An antibody Fv against a possible ring-cleaving dioxygenase

The starting design was an antibody Fv whose heavy chain (HC) and light chain (LC) sat together on a loop-rich surface of the target, a possible ring-cleaving dioxygenase. All structures and binding effects described here were computed, not measured.

Target sequence: MTQFGHDSQGRIIVHRLGHVAIRVQDMNRAKNFYQGLGLSLVWDATDWAYLRLANSNNGIALLSPEYKDAGPHFAFHFSTKEEIELIRLQFIDKGYEVGAIHDHRDGTSSFYLQDPESNWLEILYEPTEGIHSKLNPKLIQ

Starting design: VH: QVQLQQSGAELVKPGASVKISCKASGYTFTRHSMNWVKQRPGKGLEWIGQINIGIDIANYNGKFKGKATLTADKSSSTAYMQFSSLTSEDSAVYFCARSNVDLFGAMDYWGQGTTLTVSS VL: DIQMTQTTSSLSASLGDRVSISCRASQDISHFLNWYQQKPDGTVKLLIHYTDNLHSGVPSRFSGSGFGTDYSLTITNLEQEDIATYFCQQSFRGPRTFGAGTKLEIK

In silico complex, binder last:
């Protein structure tokens, strides 16, 4: 049986589960809970917030009931836009239905798909600065 | 132009099997899932299931597991739904409908419907 | 399964009227709510996906709104061609489920 690696057979390889997005009813209560677990609030808007783990770029997005730009999902993060472009083509080649890549104002880019069980997932390019208060004037600080 | 052309009406006896076809054109068949929907008069619409054409995986509403089988032929761009052990409760109009992940899974194009009559 | 409720089964309105059709989900569906139109001849088409996104070719007199469990479809300036049955449908979690439909008639 031939083992398929990163470079020989076009296998899609993910390395980082970068964030999970969850719907919450009370934004302040949720922010307080996760800050109590040691996460840092790095994006704080009326409709959604992002909290980051202490020593990594991994995080949790909190979505208010009114937030409609995304539903609950999880995301694999990548270091270059070229990576997500290639990965998207690899998903298409394997027969998956994938969304278009959208460029975001904070420098991230991503596309969505569903796994075979219909769970939503995001493939995201996060630049070194990522989702930071410096890149978005609505963030706290 | 996206089109979904379904096979014609069927009149069958209880206990028989039937296979309804849905031929797709105007888009890349393997890039979208195909859904099947049942409509009985006065009962509204029921989702039967979907087949992800590109990976050949079907997911079913639990009500239709063991009753419906979803398949596709990539070479003819045709999706199929087969029913077995038919009863009068299976008399309905059946639609195929393409879904689109960029529309958050909405069914953006529908076939014309196929009327199935199960009669003794 | 997520249950979708359209409490109004039929509606009678005049040409030029404004009508709204309500749809309630048994749990939060996070804006994954679509609206379909079925004409009297049986043809079905997508009107609105993801709460408020108008599908290509649909007149701007159709609009959608809502969040959480409560959604609505609004039709302004009713026209004869709007005689149809309107279904809401959630695509948040399997199985996909529809409301029972609201039949619109022009009096």
């Amino acid at each position: 049986m031939t083992q398929f690696g990163h470079d020989s057979q076009g296998r899609i390889i993910v390395h980082r589960l970068g964030h999970v997005a969850i719907r919450v009813q009370d934004m302040n209560r949720a922010k307080n809970f996760y800050q109590g677990l040691g996460l840092s609030l790095v994006w704080d808007a009326t409709d959604w917030a992002y909290l980051r783990l202490a020593n990594s770029n991994n995080g949790i997005a909190l979505l208010s009931p009114e937030y409609k730009d995304a539903g609950p999902h999880f995301a694999f993060h990548f270091s270059t836009k070229e990576e997500i472009e290639l990965i998207r083509l690899q998903f298409i080649d394997k027969g998956y239905e994938v969304g278009a890549i959208h460029d975001h104002r904070d420098g991230t880019s991503s596309f969505y798909l569903q796994d075979p069980e219909s769970n939503w997932l995001e493939i995201l390019y996060e630049p070194t600065e990522g989702i930071h208060s410096k890149l978005n004037p609505k963030l706290i600080q | 132009q996206v089109q979904l052309q379904q096979s014609g009406a069927e009149l069958v006896k209880p206990g028989a099997s039937v296979k309804i076809s849905c031929k797709a054109s105007g888009y890349t068949f393997t890039r979208h899932s195909m859904n099947w929907v049942k409509q009985r008069p006065g009962k509204g619409l029921e989702w039967i299931g979907q087949i992800n054409i590109g990976i050949d995986i079907a997911n079913y509403n639990g009500k239709f597991k063991g009753k419906a089988t979803l398949t596709a032929d990539k070479s003819s761009s045709t999706a199929y739904m087969q029913f077995s052990s038919l009863t009068s409760e299976d008399s309905a109009v059946y639609f195929c409908a393409r879904s689109n992940v960029d529309l958050f899974g909405a069914m953006d194009y529908w076939g014309q419907g196929t009327t199935l009559t199960v009669s003794s | 399964d997520i249950q979708m409720t359209q409490t109004t089964s039929s509606l009678s309105a005049s040409l030029g009227d404004r009508v709204s059709i309500s749809c309630r989900a048994s749990q939060d569906i996070s804006h994954f709510l679509n609206w379909y139109q079925q004409k009297p001849d049986g043809t079905v088409k997508l009107l609105i996906h993801y709460t408020d996104n108008l599908h290509s070719g649909v007149p701007s007199r159709f609009s959608g709104s809502g969040f959480g469990t409560d959604y609505s479809l609004t039709i302004t300036n009713l026209e004869q061609e709007d005689i149809a049955t309107y279904f809401c449908q959630q695509s948040f979690r399997g199985p996909r489920t529809f409301g029972a439909g609201t039949k619109l008639e022009i009096k």

Numbering is sequential along each chain, and residues without an HC or LC prefix belong to the target. The HC covered the region from Ile92 to Ala100, along with Pro116, while the LC held Arg23 and the loop from Pro65 to Pro72. Both chains met at Trp120. Each candidate was built from the best design so far, called the baseline, and compared with it.

The first candidate carried HC Val101→Ala in CDR-H3. The valine lay against Glu97, Val98 and Trp120, and its backbone hydrogen-bonded to Glu97. Predicted affinity decreased, and the mutation was dropped. No reliable placement on the target emerged, but alanine was probably too small to fill the valine's space.

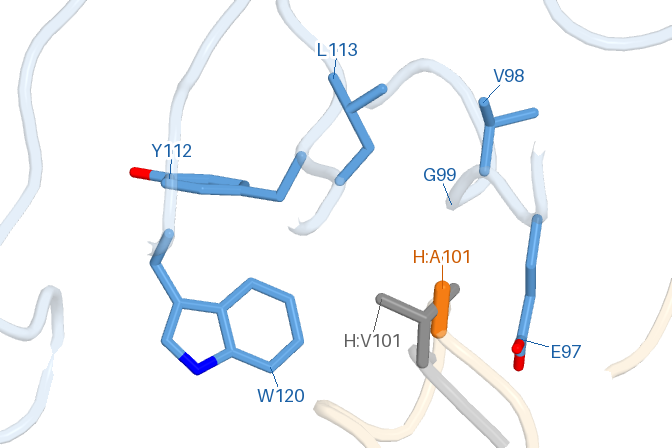
HC Val101→Ala is shown with Glu97, Val98 and Trp120, with the old side chain gray, the new one orange and target residues blue. The close-ups each come from a single predicted structure, whose polar contacts are dashed; the text counts only contacts that most of the models share.

HC Ile55→Val shortened a CDR-H2 side chain that rested on Gly95, Tyr96 and Pro116. It was predicted to be harmless but offered no gain, so the baseline stood. Valine still touched Gly95 and Tyr96, and a new backbone hydrogen bond with Gly95 may have offset the loss of Pro116.

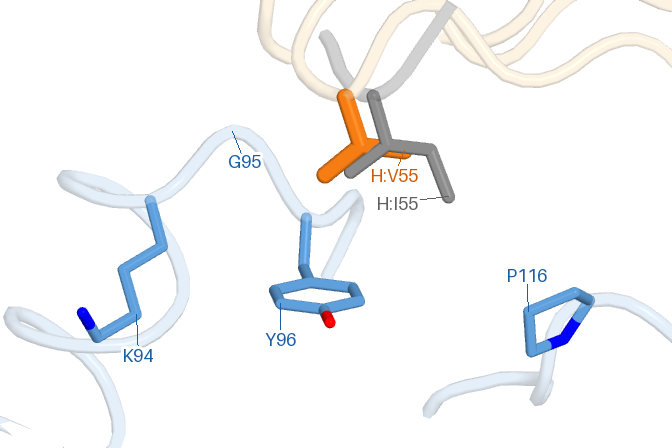
HC Ile55→Val is shown with Gly95, Tyr96 and Pro116.

In CDR-L1, LC Ser30→Ile replaced a serine that hydrogen-bonded to Arg23. The calculation disfavored it, and serine stayed. The modelled complex was too uncertain to read, though losing a hydroxyl partner for the arginine was a plausible cost.

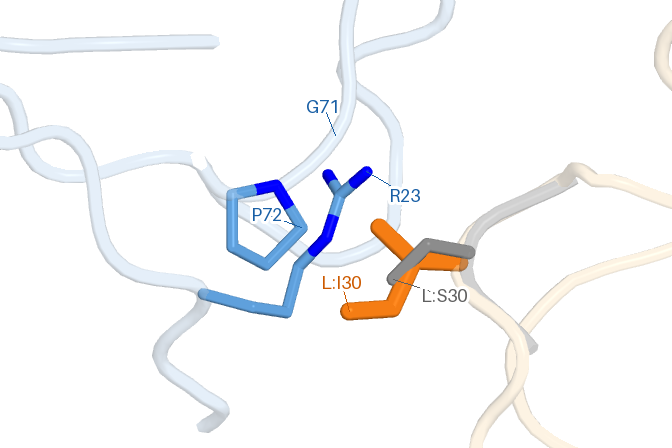
LC Ser30→Ile is shown with Arg23, Gly71 and Pro72.

LC Phe92→Val removed a CDR-L3 ring that lay against Pro72. This candidate was more likely to bind, by the model, and became the baseline. Valine only grazed Ser118 and Trp120, but LC Asp28 gained a hydrogen bond to Gln25, LC Ser30 reached Pro72, and HC Asn59 took over from HC Ile55 against Pro116. The smaller residue may have let the Fv settle differently.

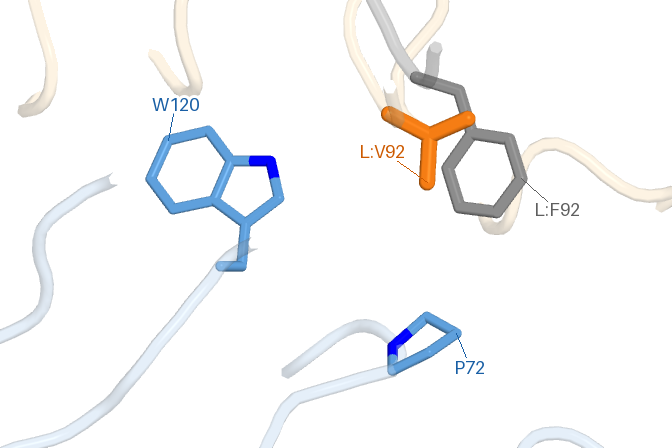
LC Phe92→Val is shown with Pro72 and Trp120.

The next candidate combined HC Asn52→Arg, HC Gly105→Met and LC Gly94→Leu. The old residues made only glancing contact: the asparagine with Gly95 and Glu97, the HC glycine with Trp120, and the LC glycine with Glu117 and Ser118. Predicted affinity increased, and all three were carried forward. Arginine hydrogen-bonded to the backbone of Gln114 and Asp115, methionine lay against Trp120, and leucine met Ser118. Filling these gaps apparently outweighed losing the HC Asn59 contacts with Pro116 and the HC Val101 hydrogen bond to Glu97, although no single mutation could be credited.

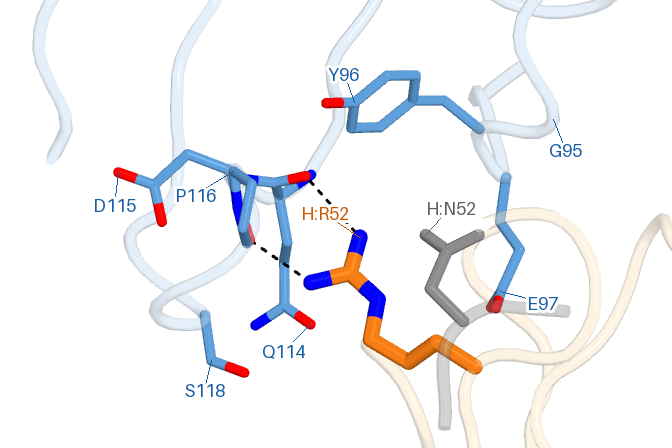
HC Asn52→Arg is shown with Glu97, Gln114 and Asp115.

HC Gly54→Glu added a charged side chain where glycine had just brushed Lys94 and Gly95. The mutation was predicted to be very harmful and was discarded. There was no trustworthy structure to explain why, but CDR-H2 may have needed glycine's small size or backbone freedom.

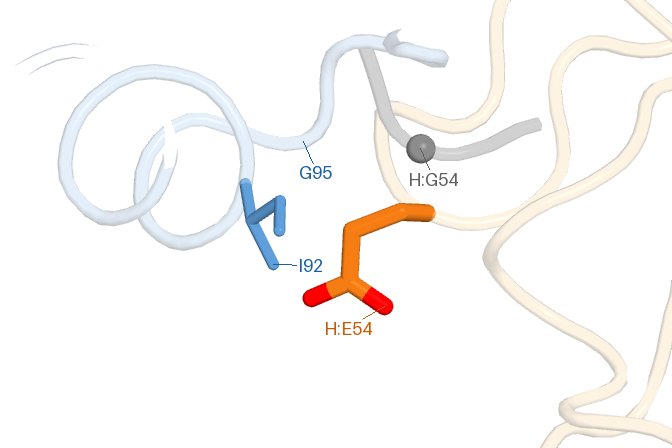
HC Gly54→Glu is shown with Ile92 and Gly95.

HC Gly54→Lys came together with HC Val101→Tyr and LC Leu94→His. In the baseline, the glycine skimmed Lys94 and Gly95, the valine contacted Glu97, Val98 and Trp120, and the leucine touched Ser118. The calculation strongly disfavored the set, which was not kept. No dependable binding arrangement was found. Crowding by larger side chains was possible, but their effects could not be separated.

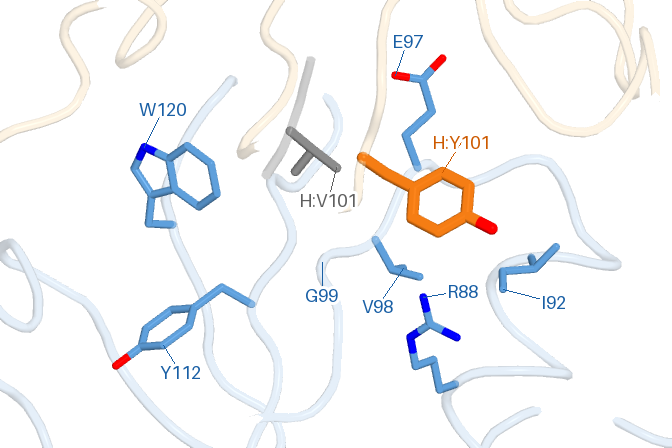
HC Val101→Tyr is shown with Glu97, Val98 and Trp120.

HC Phe104→Arg exchanged a CDR-H3 ring resting on Trp120 for a flexible, charged side chain. It was predicted to be helpful and joined the baseline. Arginine made only faint contact with Asp69 and Trp120. Attraction to the acidic Asp69 may have contributed, but the contacts did not clearly explain the gain.

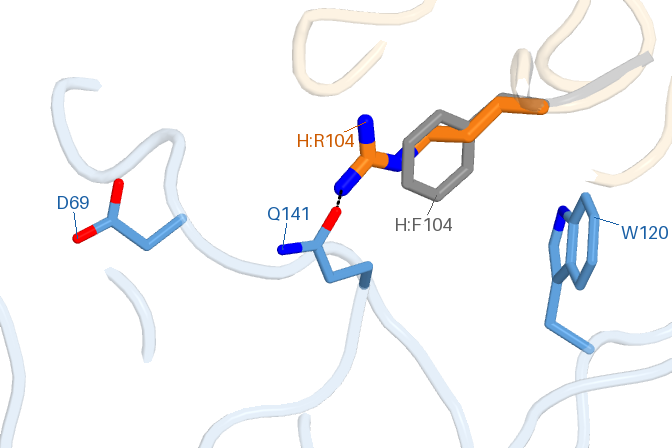
HC Phe104→Arg is shown with Asp69 and Trp120.

HC Asp102→Asn neutralized a residue that hydrogen-bonded to the backbone of Ala100. Predicted affinity was essentially unchanged, and aspartate was retained. Asparagine made the same bond, suggesting that the charge mattered little. Elsewhere, HC Ile55 regained Pro116, and HC Arg31 no longer sat close to the like-charged Arg88.

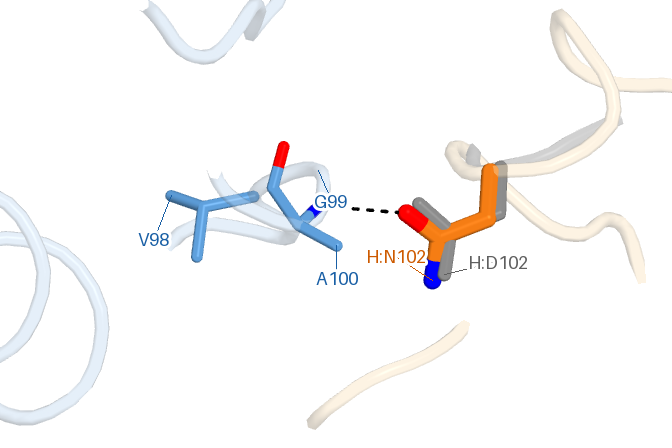
HC Asp102→Asn is shown with Val98, Gly99 and Ala100.

Another candidate joined HC Gly54→Leu, HC Val101→Asn and LC Asp28→Glu. These replaced the glycine beside Lys94 and Gly95, the valine against Glu97, Val98 and Trp120, and the aspartate bonded to Gln25. By the model it was far less likely to bind, and the baseline held. Its placement was unresolved. Both HC positions had already been sensitive to single mutations, so either could have contributed, as could the longer LC side chain.

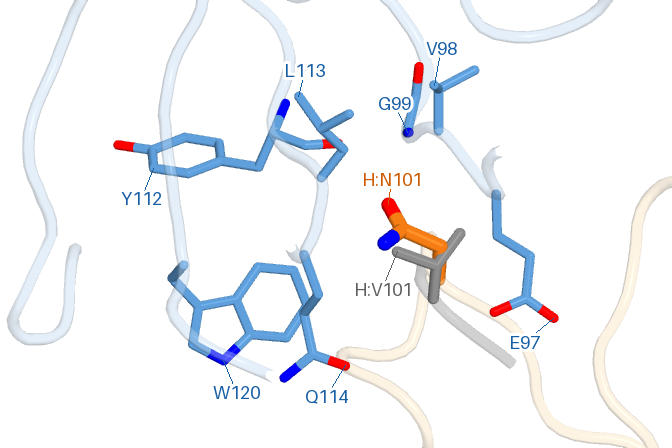
HC Val101→Asn is shown with Glu97, Val98 and Trp120.

HC Arg52→Ser, LC His31→Asn and LC Leu94→Asp were then tried together. The arginine had bonded to the backbone of Gln114 and Asp115, the histidine to that of Pro65 and Tyr67, and the leucine had touched Ser118. Predicted affinity decreased sharply, so none was kept. Serine made no lasting contact, asparagine merely leaned on Lys68, and aspartate hydrogen-bonded to Ser118. LC Asp28 and LC Tyr50 also lost their bonds to Gln25 and Lys68. The loss of hydrogen bonds across both chains probably outweighed the new contacts.

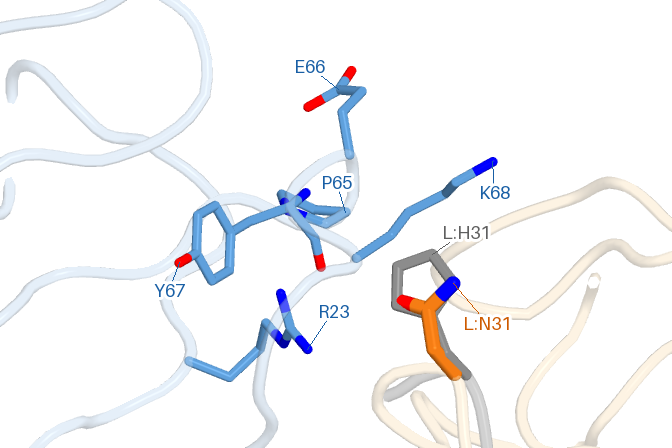
LC His31→Asn is shown with Pro65, Tyr67 and Lys68.

LC Asp28→Arg reversed the charge of the residue bonded to Gln25. It was strongly disfavored by the calculation and set aside. Arginine found no stable partner, and although some contacts formed elsewhere, LC His31 and LC Tyr50 lost their bonds to the backbone of Tyr67 and Lys68, respectively. A long, positive side chain near Arg23 may have disturbed the LC's seating.

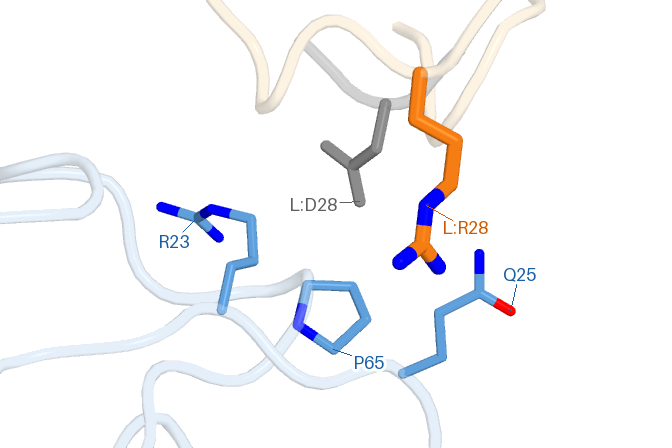
LC Asp28→Arg is shown with Arg23, Gln25 and Pro65.

In CDR-H1, HC Ser33→Asn altered a residue that hydrogen-bonded to Glu97 through both backbone and side chain. The model rated it about as likely to bind, and serine remained. Asparagine simply rested against Glu97, while new packing of HC Arg52 on Glu97 and HC Met105 on Gln114 perhaps compensated for the missing bonds.

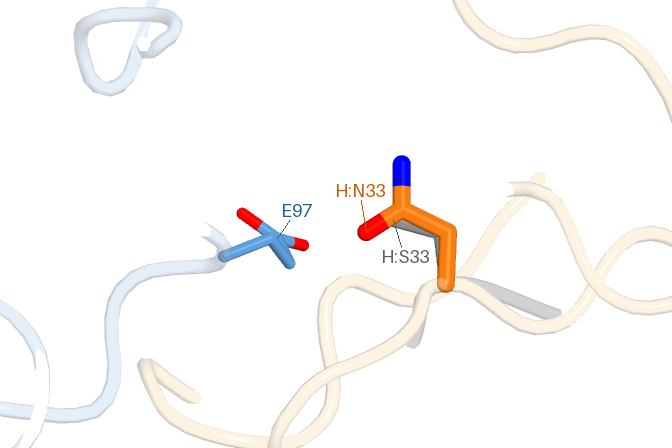
HC Ser33→Asn is shown with Glu97.

Two reversions, HC Arg104→Phe and HC Met105→Gly, were combined with LC His31→Ile. The arginine had grazed Asp69 and Trp120, the methionine had lain on Trp120, and the histidine had bonded to the backbone of Pro65 and Tyr67. The combination was predicted to be very harmful and was dropped. Phenylalanine contacted Asp69, Ala70, Tyr112 and Trp120, glycine scarcely reached Trp120, and isoleucine lay against Arg23 and Lys68. The added packing apparently could not replace the methionine contact and the lost hydrogen bonds, including that of LC Asp28, but no mutation could be blamed alone.

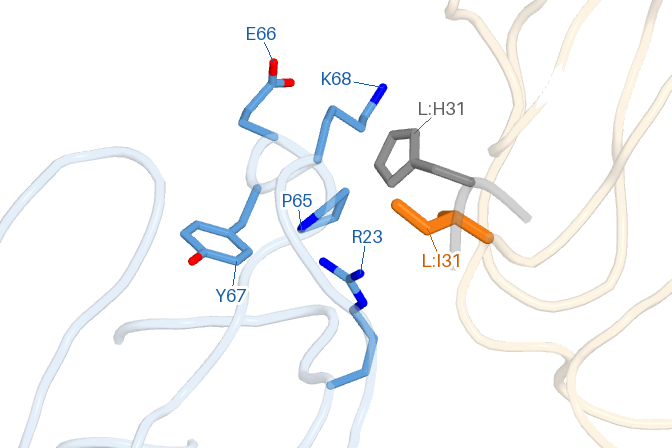
LC His31→Ile is shown with Arg23, Pro65, Tyr67 and Lys68.

LC Arg96→Tyr replaced a CDR-L3 arginine in marginal contact with Gln114. The calculation favored it, and it entered the baseline. Tyrosine had no persistent contact with the target, so the reason was unclear. HC Arg31 was no longer close to Arg88, but the same relief had accompanied HC Asp102→Asn without a net gain.

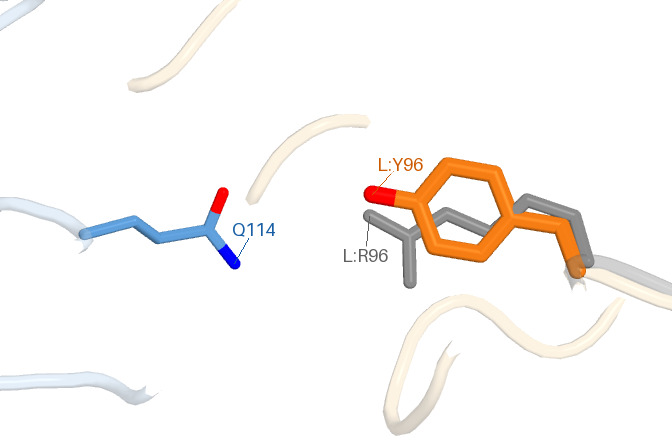
LC Arg96→Tyr is shown with Gln114.

That candidate was the best overall and, by the model, far more likely to bind than the start. It carried HC Asn52→Arg, HC Phe104→Arg, HC Gly105→Met, LC Phe92→Val, LC Gly94→Leu and LC Arg96→Tyr, and its interface was predicted with confidence.

Final design: VH: QVQLQQSGAELVKPGASVKISCKASGYTFTRHSMNWVKQRPGKGLEWIGQIRIGIDIANYNGKFKGKATLTADKSSSTAYMQFSSLTSEDSAVYFCARSNVDLRMAMDYWGQGTTLTVSS VL: DIQMTQTTSSLSASLGDRVSISCRASQDISHFLNWYQQKPDGTVKLLIHYTDNLHSGVPSRFSGSGFGTDYSLTITNLEQEDIATYFCQQSVRLPYTFGAGTKLEIK

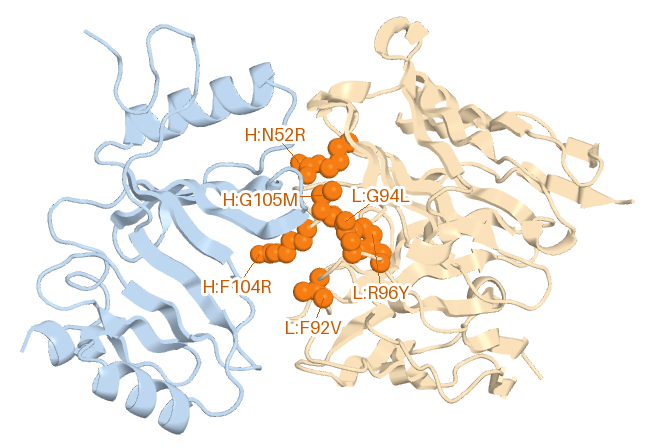
The final complex is shown with the target pale blue, the binder pale orange and side chains that differ from the start as orange spheres.

Overall, the predictions favored nonpolar packing around Trp120, supplied by HC Val101, HC Met105 and LC Phe32, with HC Ile55, HC Ile57 and LC Leu94 covering neighboring surface. They also favored polar side chains able to reach the target's backbone: HC Arg52 at Gln114 and Asp115, aspartate or asparagine at HC position 102 for Ala100, LC His31 at Pro65 and Tyr67, and LC Tyr50 at Lys68. Salt bridges joined HC Arg52 to Glu97 and LC Asp52 to Lys68, while the short, polar LC Asp28 and LC Ser30 suited Gln25 and Arg23.

The calculation preferred valine at LC position 92, arginine at HC position 104 and tyrosine at LC position 96 despite their scant contact, so more contact was not always better. The changes it argued against were adding a large side chain at HC Gly54, shrinking HC Val101, putting a bulky nonpolar group at LC Ser30, making LC Asp28 positive, and combining mutations that gave up hydrogen bonds to the target's backbone.